The target is a bacterial adenylosuccinate synthetase, or possibly one domain of it, with this sequence: MGEGPFPTEIKDSLGEKIREKGGEYGATTGRPRRCGWLDMVALRYAARINGFSGIVLTKLDILDDLDKIKICTAYRFEGKLYEEFPKELSILEKCEPVYEEVRGWKENTSGIKSFEKLPSAAQAYIKEIERMLNVKVRIISSGQKRDELIMRGEIF

Our starting point is a 68-residue minibinder: QEIDFSELKSPKDMTFSEFLDLIYELQDDDDDDDFLTIVVFRPSPKKSDNPDDKRFRVSKVFFYDTAR

Predicted complex (target, then binder):
């Protein structure tokens, strides 16, 4: 279990079981159905043990259609919140993710080459990641053109 | 298909050009899967003052499957 399982993976399995039962709760076709949201609990742990000095986010434009974007900020297990990555496998297997929701931007970000030209909600999303992780997002990619990267300060 | 960096490359250090190539490969995925990709890195010491000697160590690539 190198980096360990993420609770969002467990939520994906539960979502699969719900879909297999035939949609008893109705269709929400415009809503996310996969539990692959960013897991900040695990990422903070990885950042601490690896000593990151920078992050590259690629494919930011895949979030362009969303009204709300979730970031897992803690795990809840037996009424207790774990903001740090737990050591016990049983907690990881049984906990529920706690999400912070941030506003989506509902705008096309493909090809934007400067941070200041991103939608304000996208800027806020990036800054929230930096705040939670205490590591700067140095390069942001949105779209597929090779020379269209947002560079934020010196990366070396 | 998932990218397995443990097999493709286990770079201790990358030049800036190689680092950009990695980023471009992650952008240029023609897979219809939606992945928010996070590449975490730290700079490595230069061997000289030549700007082309800037080096980066990529620690991990994370793939977060997002909603469509």
């Amino acid at each position: 279990m190198g980096e360990g399982p993420f609770p969002t993976e467990i939520k994906d399995s539960l979502g699969e079981k719900i879909r297999e039962k035939g949609g008893e709760y109705g269709a929400t076709t415009g809503r996310p159905r996969r539990c692959g949201w960013l897991d900040m609990v695990a990422l903070r742990y990885a950042a601490r043990i690896n000593g990151f000095s920078g992050i590259v986010l690629t494919k930011l434009d895949i979030l362009d259609d969303l009204d709300k974007i979730k970031i897992c900020t803690a795990y809840r297990f037996e009424g207790k919140l774990y903001e740090e990555f737990p050591k016990e496998l049983s907690i990881l297997e049984k906990c529920e993710p706690v999400y912070e929701e941030v506003r989506g931007w509902k705008e096309n970000t493909s090809g934007i080459k400067s941070f200041e030209k991103l939608p304000s909600a996208a800027q806020a999303y990036i800054k929230e990641i930096e705040r939670m992780l205490n590591v700067k997002v140095r390069i942001i990619s949105s779209g597929q053109k090779r020379d269209e990267l947002i560079m934020r300060g010196e990366i070396f | 298909q998932e990218i397995d960096f443990s097999e493709l490359k286990s770079p201790k250090d990358m030049t800036f050009s190689e680092f950009l190539d990695l980023i471009y490969e992650l952008q240029d995925d023609d897979d219809d899967d939606d992945f928010l990709t996070i590449v975490v890195f730290r700079p490595s010491p230069k061997k000289s003052d030549n700007p082309d000697d800037k080096r980066f160590r990529v620690s991990k690539v994370f793939f977060y499957d997002t909603a469509r």

The site centers on a target strand running from Ser53 to Thr58. Around it lie a loop containing Trp37, a helix containing Leu43, and the end of the chain, with Ile155 and Phe156. Every structure and binding effect here is a model prediction, and none comes from an experiment.

We compare each design with the best so far, the incumbent. At first that is the starting sequence, which cannot be placed on the target with confidence.

We begin with A67I, which leaves predicted binding about the same. The binder's loop gains a larger hydrophobic side chain, but there is still no reliable pose from which to read contacts. We keep the starting sequence.

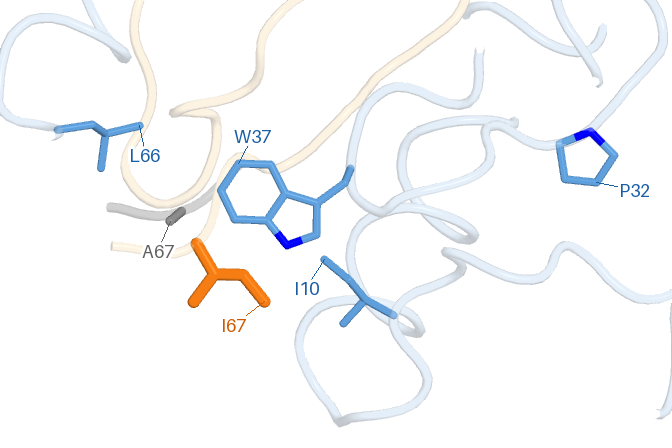
A67I near the target's Trp37 and Leu66, with the old side chain in gray, the new one in orange and target residues in blue. Throughout, dashed lines are the polar contacts of just the one model drawn; the text follows the consensus of the predictions, so the two can differ.

The pair I3F/V40L is predicted to bind more tightly. A pose now emerges: the binder's Phe3 rests against the target's Phe6, while Leu40, on the binder's second strand, meets the target's Phe52 and Ile55. Both larger side chains plausibly bury more nonpolar surface, though we cannot divide the credit. This becomes the incumbent.

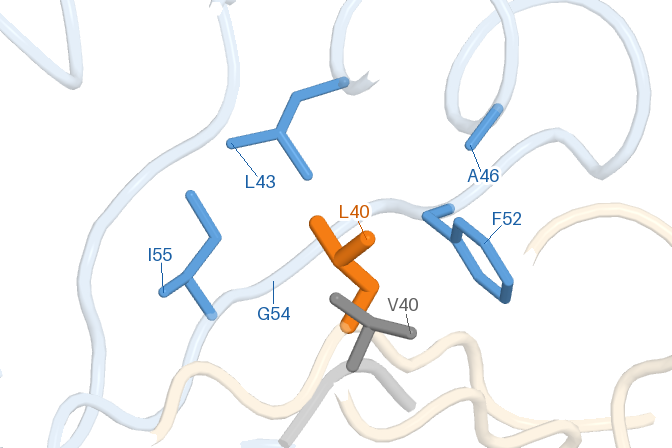
V40L with the target's Phe52 and Ile55.

Next comes F19K, which is predicted to weaken binding severely. Phe19, in the binder's helix, lies against the target's Val56 and Ile155, and with lysine there the model cannot settle on a pose. A charge probably suits this greasy spot poorly, and may disturb the binder's own core too.

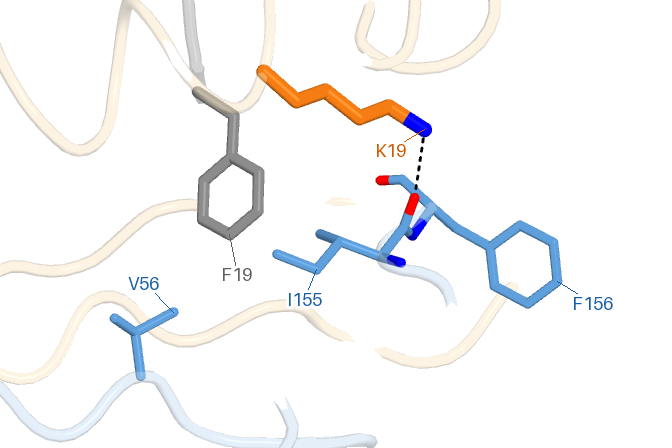
F19K with the target's Val56, Ile155 and Phe156.

With F5G/D34N, predicted affinity hardly moves. Glycine gives up the contacts of the binder's Phe5 with the target's Pro7, Ala42 and Phe85. In another binder loop, Asp34 had hydrogen-bonded to the backbone of the target's Gly23, whereas asparagine only grazes the target's Ile62. The binder's Arg55 picks up the target's Phe156, which may offset these losses. The incumbent stays.

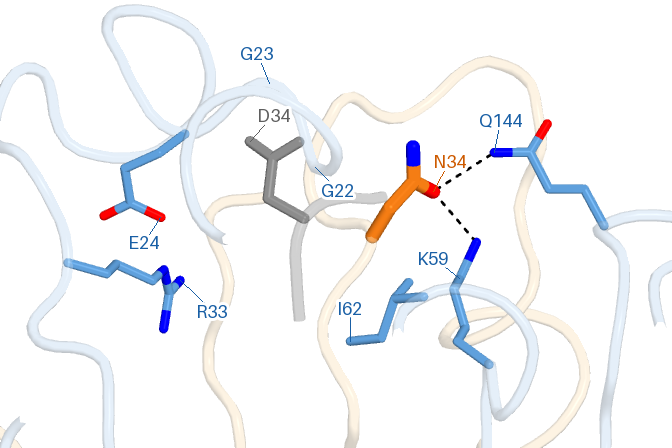
D34N with the target's Gly22, Gly23 and Ile62.

D30G is computed to be roughly neutral. This binder loop aspartate only brushes the target's Gln144, and glycine makes no lasting contact, so there was probably little to lose. We do not keep it.

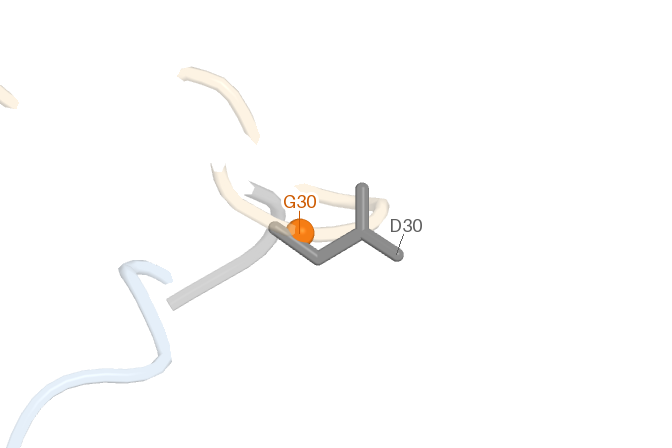
D30G, with the old binder laid onto the new pose and no target residue close enough to draw.

F19K/F41E underperforms badly in silico, and the pose becomes uncertain. In the incumbent, the binder's Phe41 pairs its backbone with the target's Ser53 and Gly54, and lays its ring against the target's Ile55, Val56, Arg138 and Ile155. Glutamate seems a poor substitute, but F19K alone already does such damage, so we cannot judge F41E separately.

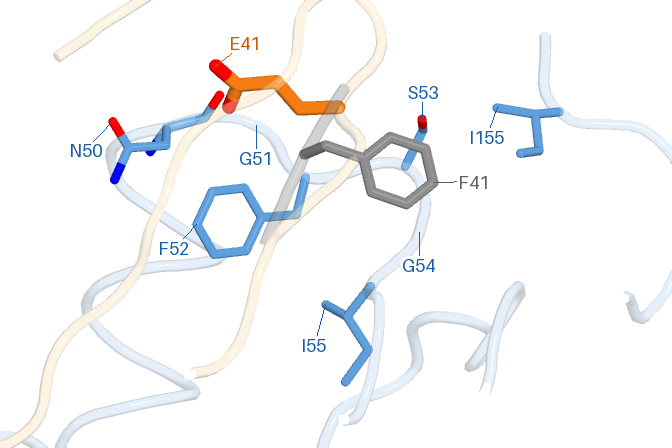
F41E with the target's Ser53, Gly54, Ile55 and Ile155.

The single replacement K54R is expected to enhance affinity. Both lysine and arginine, in this binder loop, lean on the target's Phe156, but the flat guanidinium group may stack better on an aromatic ring. The binder's Pro51 now reaches that ring as well, while its Asp33 loses a hydrogen bond to the target's Gln144. We carry Arg54 forward.

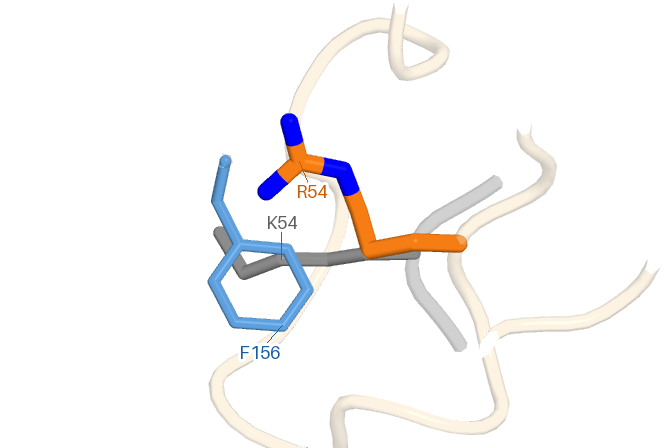
K54R with the target's Phe156.

F35Y/T37A is predicted to strengthen binding. The pose shifts, and the binder's loop residue 35 leaves the target's Arg33 and Cys35 for its Lys59. On the binder's second strand, Ala37 retains threonine's backbone pairing with the target's Thr58 and adds a hydrogen bond from its own backbone to that residue. A smaller side chain may let the strands sit closer, although either replacement could be responsible. Both join the incumbent.

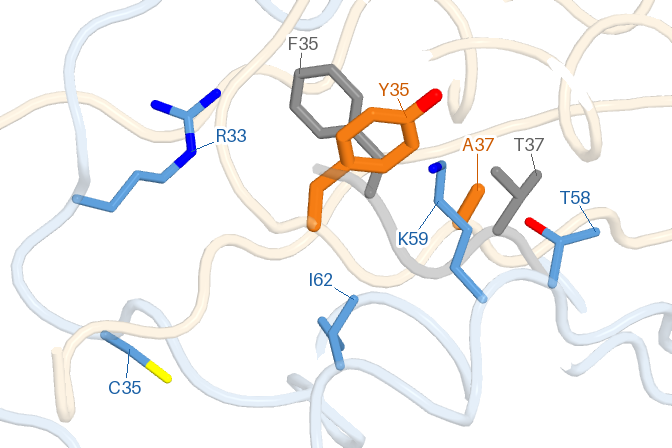
F35Y/T37A with the target's Arg33, Cys35, Thr58 and Lys59.

Now take Q27E, which is predicted to bind more weakly. Gln27, in the binder's helix, nestles among the target's Gln144, Arg146 and Leu149 and hydrogen-bonds to the backbone of its Lys145 and Glu148. Glutamate loses those bonds and finds the target's Ser141 in a shifted pose. An amide can donate hydrogen bonds and a carboxylate cannot, which likely matters more here than the nearby positive charges.

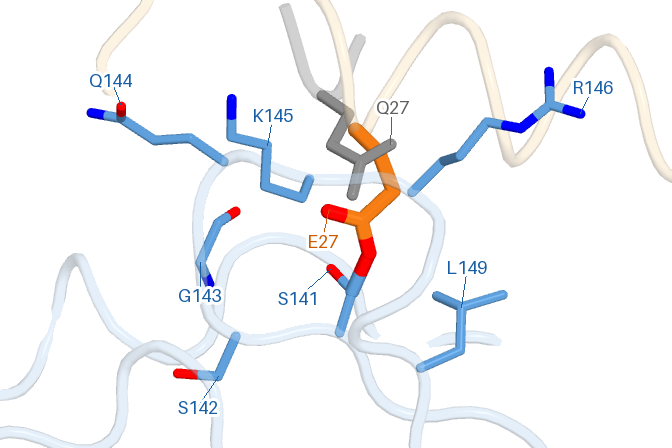
Q27E with the target's Ser141, Gln144, Lys145, Arg146 and Leu149.

S17A/F19N is computed to be strongly unfavorable, and no dependable pose remains. Both positions are in the binder's helix, where Ser17 has no persistent target contact and Phe19 covers the target's Val56 and Ile155. Suspicion falls on Asn19: taken with the lysine result, it suggests that this position needs a hydrophobic side chain.

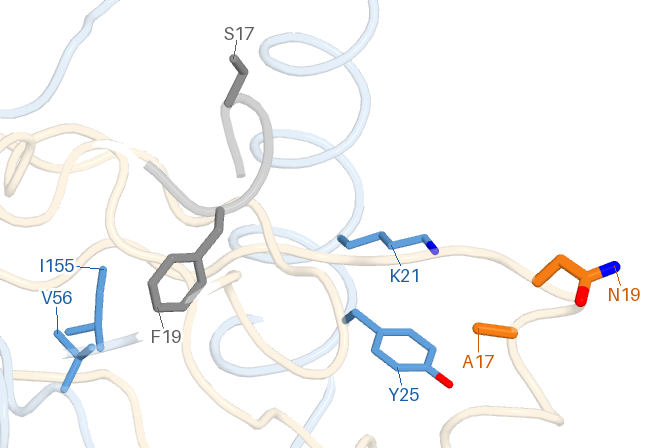
S17A/F19N laid onto the earlier pose, with the target's Tyr25, Val56 and Ile155.

D4Y/E7K is expected to reduce affinity. In the binder's opening loop, Asp4 has no stable contact, and tyrosine merely skims the target's Thr8, Trp37 and Asp39. Lys7 loses glutamate's faint touch on the target's Tyr25. The pose moves and the binder's Ala67 leaves the target's Trp37, but these small changes offer no clear explanation.

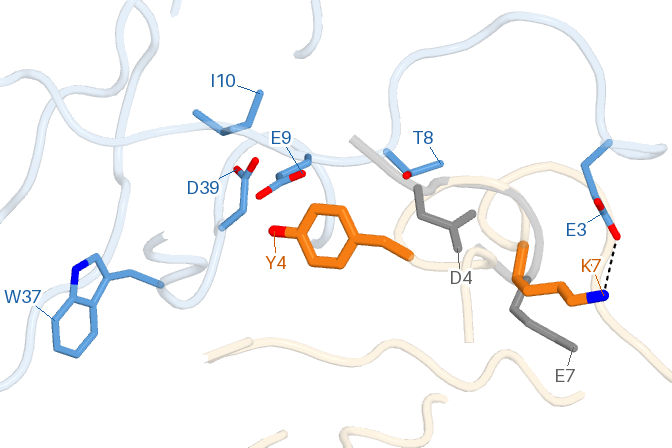
D4Y/E7K, with the old binder laid onto the new pose, near the target's Thr8, Trp37 and Asp39.

For Q1M/K60Y, the prediction is weaker binding. The binder's first residue trades a glancing contact with the target's Arg31 for packing on its Glu3. Position 60, on the binder's third strand, engages the target in neither form. As the pose shifts, the binder's Asp4 gains a salt bridge to the target's Arg34, but its Tyr35 and Ala67 come away from the target's Lys59 and Trp37. The cost may therefore be indirect.

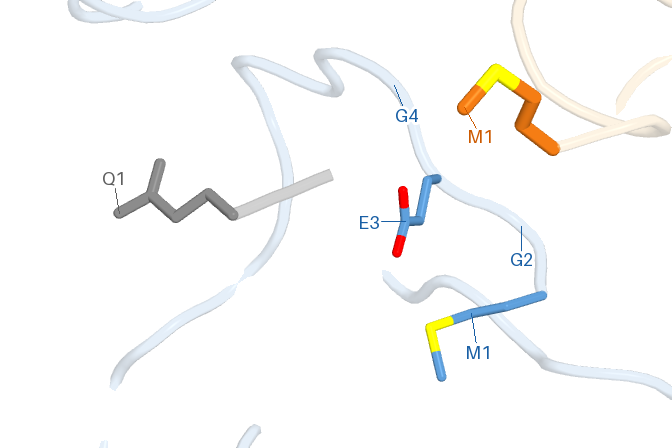
Q1M, with the old binder laid onto the new pose, near the target's Met1 and Glu3.

Y24K/Y35I is predicted to bind far more weakly. Tyr24, in the binder's helix, lies against the target's Arg146, which lysine scarcely reaches, perhaps because like charges repel. Ile35 abandons the target's Lys59 for its Glu24. In the altered pose, the binder's Gln27 also loses its hold on the target's Gln144 and Glu148. Either missing ring could account for the drop.

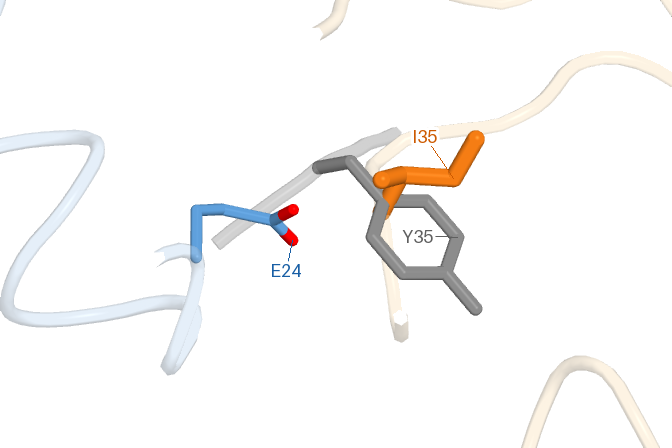
Y35I, with the old binder laid onto the new pose, near the target's Glu24.

The triple L36Q/Y64R/A67S outperforms the incumbent in silico. On the binder's second strand, Leu36 packed against the target's Leu57. Glutamine instead hydrogen-bonds to the backbone of the target's Thr58 and Lys59, while lying against its Lys59, Ile62 and Leu63. In the binder's tail, Arg64 preserves the backbone pairing with the target's Gly36 and adds contact with its Cys35. Ser67 gives up the target's Trp37 and just brushes its Leu66. The glutamine bonds are an appealing explanation, but no replacement is isolated, and we adopt all three.

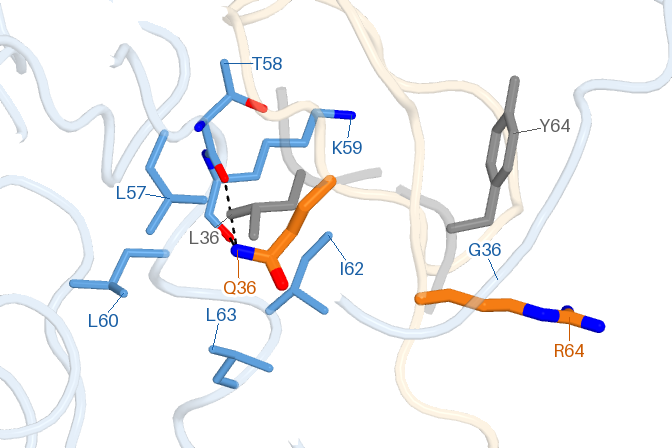
L36Q/Y64R with the target's Gly36, Thr58, Lys59, Ile62 and Leu63.

F5A/Q36L/F63Q is computed to be unfavorable. Ala5 cannot reach the target's Ala42, Phe85 and Leu92 as phenylalanine did, and Leu36 lacks glutamine's bonds to the target backbone. On the binder's third strand, Gln63 stays against the target's Trp37 and bonds to the backbone of its Leu38, but no longer reaches its Leu57. With the pose shifting too, any of these losses could contribute.

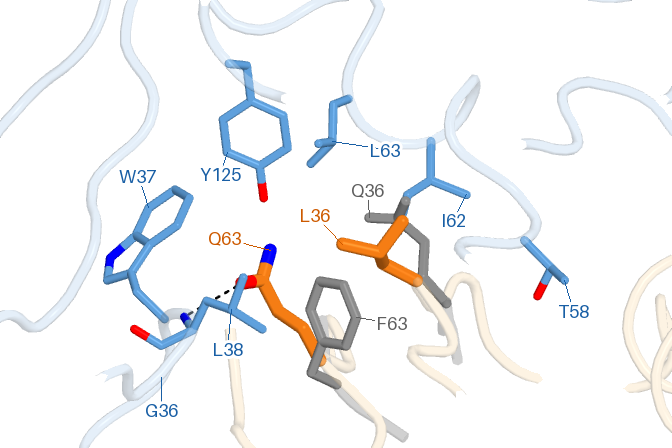
Q36L/F63Q, with the old binder laid onto the new pose, among the target's Trp37, Leu38, Thr58 and Ile62.

D4Y/K12E/T66F is expected to reduce affinity sharply. Tyr4 keeps aspartate's contact with the target's Arg34 and adds its Glu3, while position 12, on the binder's first strand, stays clear of the target. In the binder's tail, Phe66 packs on the target's Cys35 and Trp37, where threonine made little contact. Yet the pose moves, and the binder's Gln27 loses the target's Ser141 and Gly143. Added bulk may be dislodging contacts elsewhere.

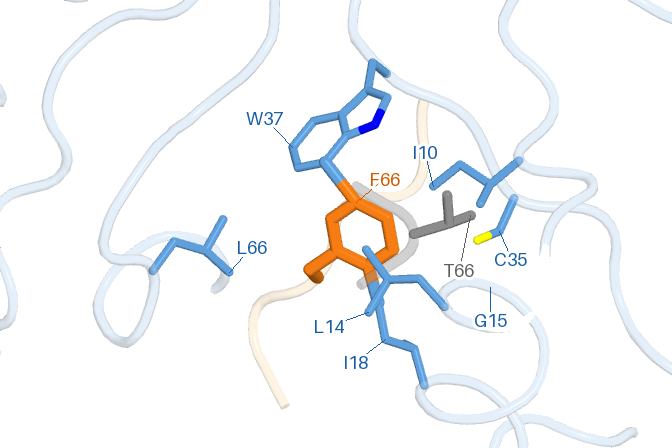
T66F, with the old binder laid onto the new pose, near the target's Cys35 and Trp37.

On its own, F63Q is predicted to weaken binding greatly. The binder's phenylalanine sits among the target's Trp37, Leu38 and Leu57. Glutamine again bonds to the backbone of the target's Leu38 and misses its Leu57, and the shifted pose pulls the binder's Gln36 off the target's Lys59. A hydrogen bond apparently cannot repay the lost hydrophobic packing. The contacts do not tell us why the earlier triple containing F63Q suffered less.

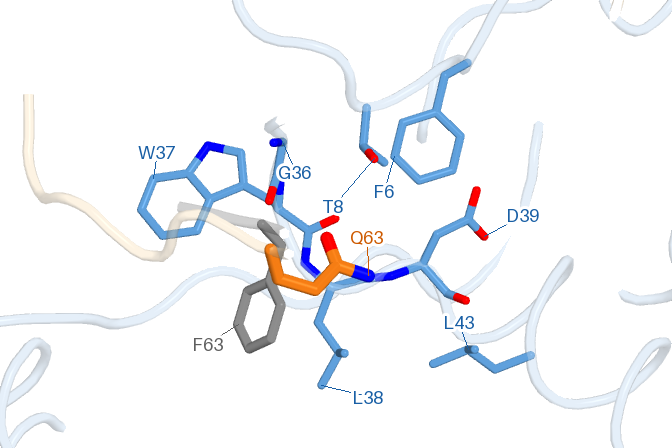
F63Q with the target's Trp37 and Leu38.

E7K alone also underperforms by a wide margin in silico. The binder's Glu7 has only a fleeting contact with the target's Glu24, and lysine makes no steady one. The pose shifts, and the binder's Phe3, Tyr35 and Ile38 lose the target's Asp39, Cys35 and Leu43, respectively. Local contacts do not explain so large an effect.

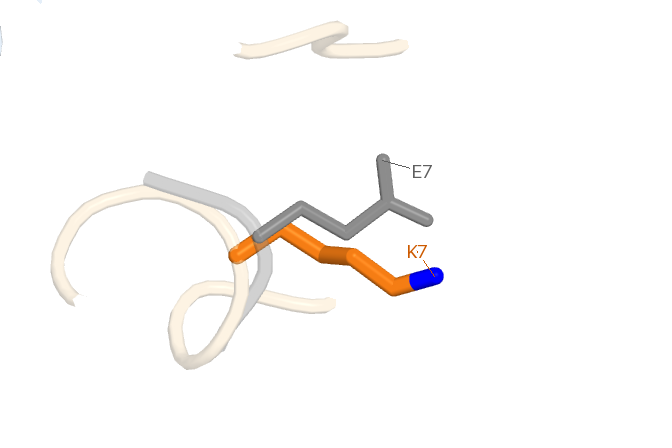
E7K, with the old binder laid onto the new pose and no target residue close enough to draw.

E7P/L8F is predicted to bind more weakly. In the binder's opening loop, Pro7 gains packing on the target's Phe6 and Ala42. Phe8 retains the target's Leu43 and Ala46, but loses leucine's contact with its Ala42 and the hydrogen bond from the binder backbone to its Asn50. A rigid proline beside a bulky ring may reshape the loop, and in the new pose the binder's Gln27 and Gln36 lose hydrogen bonds too.

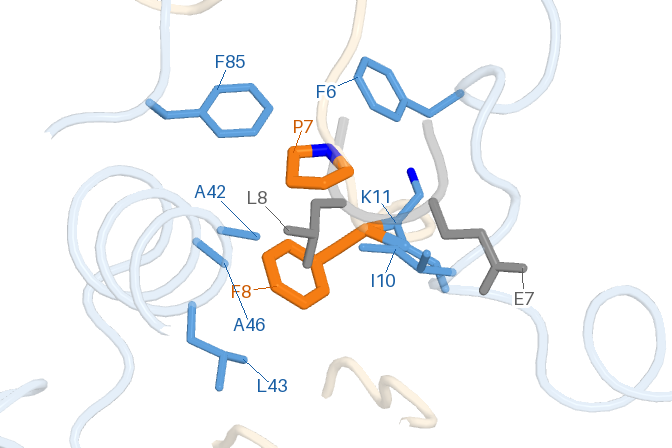
E7P/L8F with the target's Phe6, Ala42, Leu43 and Ala46.

The best design overall thus carries I3F/F35Y/L36Q/T37A/V40L/K54R/Y64R/A67S. It has a confident modelled interface and is predicted to bind far more tightly than the start.

Its sequence is: QEFDFSELKSPKDMTFSEFLDLIYELQDDDDDDDYQAIVLFRPSPKKSDNPDDRRFRVSKVFFRDTSR

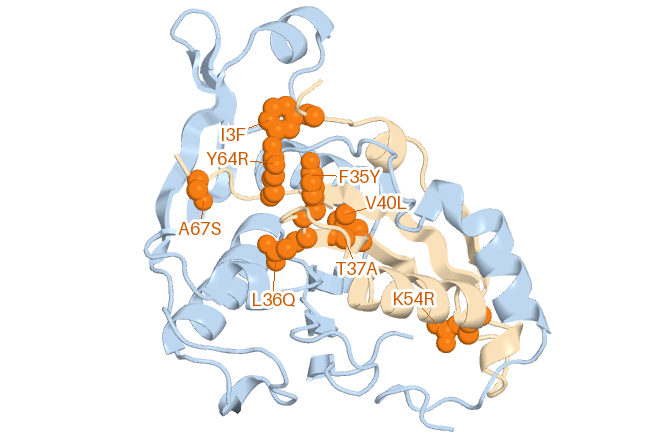
The final complex, with the target in pale blue, the binder in pale orange and side chains that differ from the start as orange spheres.

So what does this target want? The predictions favor a binder strand paired along the target's Ser53 to Thr58, through the backbones of Ala37, Val39 and Phe41. They favor hydrophobic side chains around that strand: the binder's Ile38 and Leu40 toward the target's Leu43, Ile55 and Phe52, and above all its Phe63 against the target's Trp37, Leu38 and Leu57. Arginine at binder position 54 is preferred over lysine beside the target's Phe156.

At the edges, the predictions favor glutamines that bond to the target backbone, clearly at binder position 27 and more tentatively at 36. The binder's Tyr24, Tyr35 and Leu8 look worth keeping, though they were only changed alongside other residues.

The replacements to avoid, by these predictions, are polar ones at binder positions 19 and 63, glutamate at 27 and lysine at 7. Phe19 may matter by supporting the fold, since it has no steady target contact in the final pose. Extra aromatic bulk in the binder's end loops also calls for caution, because a new local contact often comes with a shifted pose and losses elsewhere.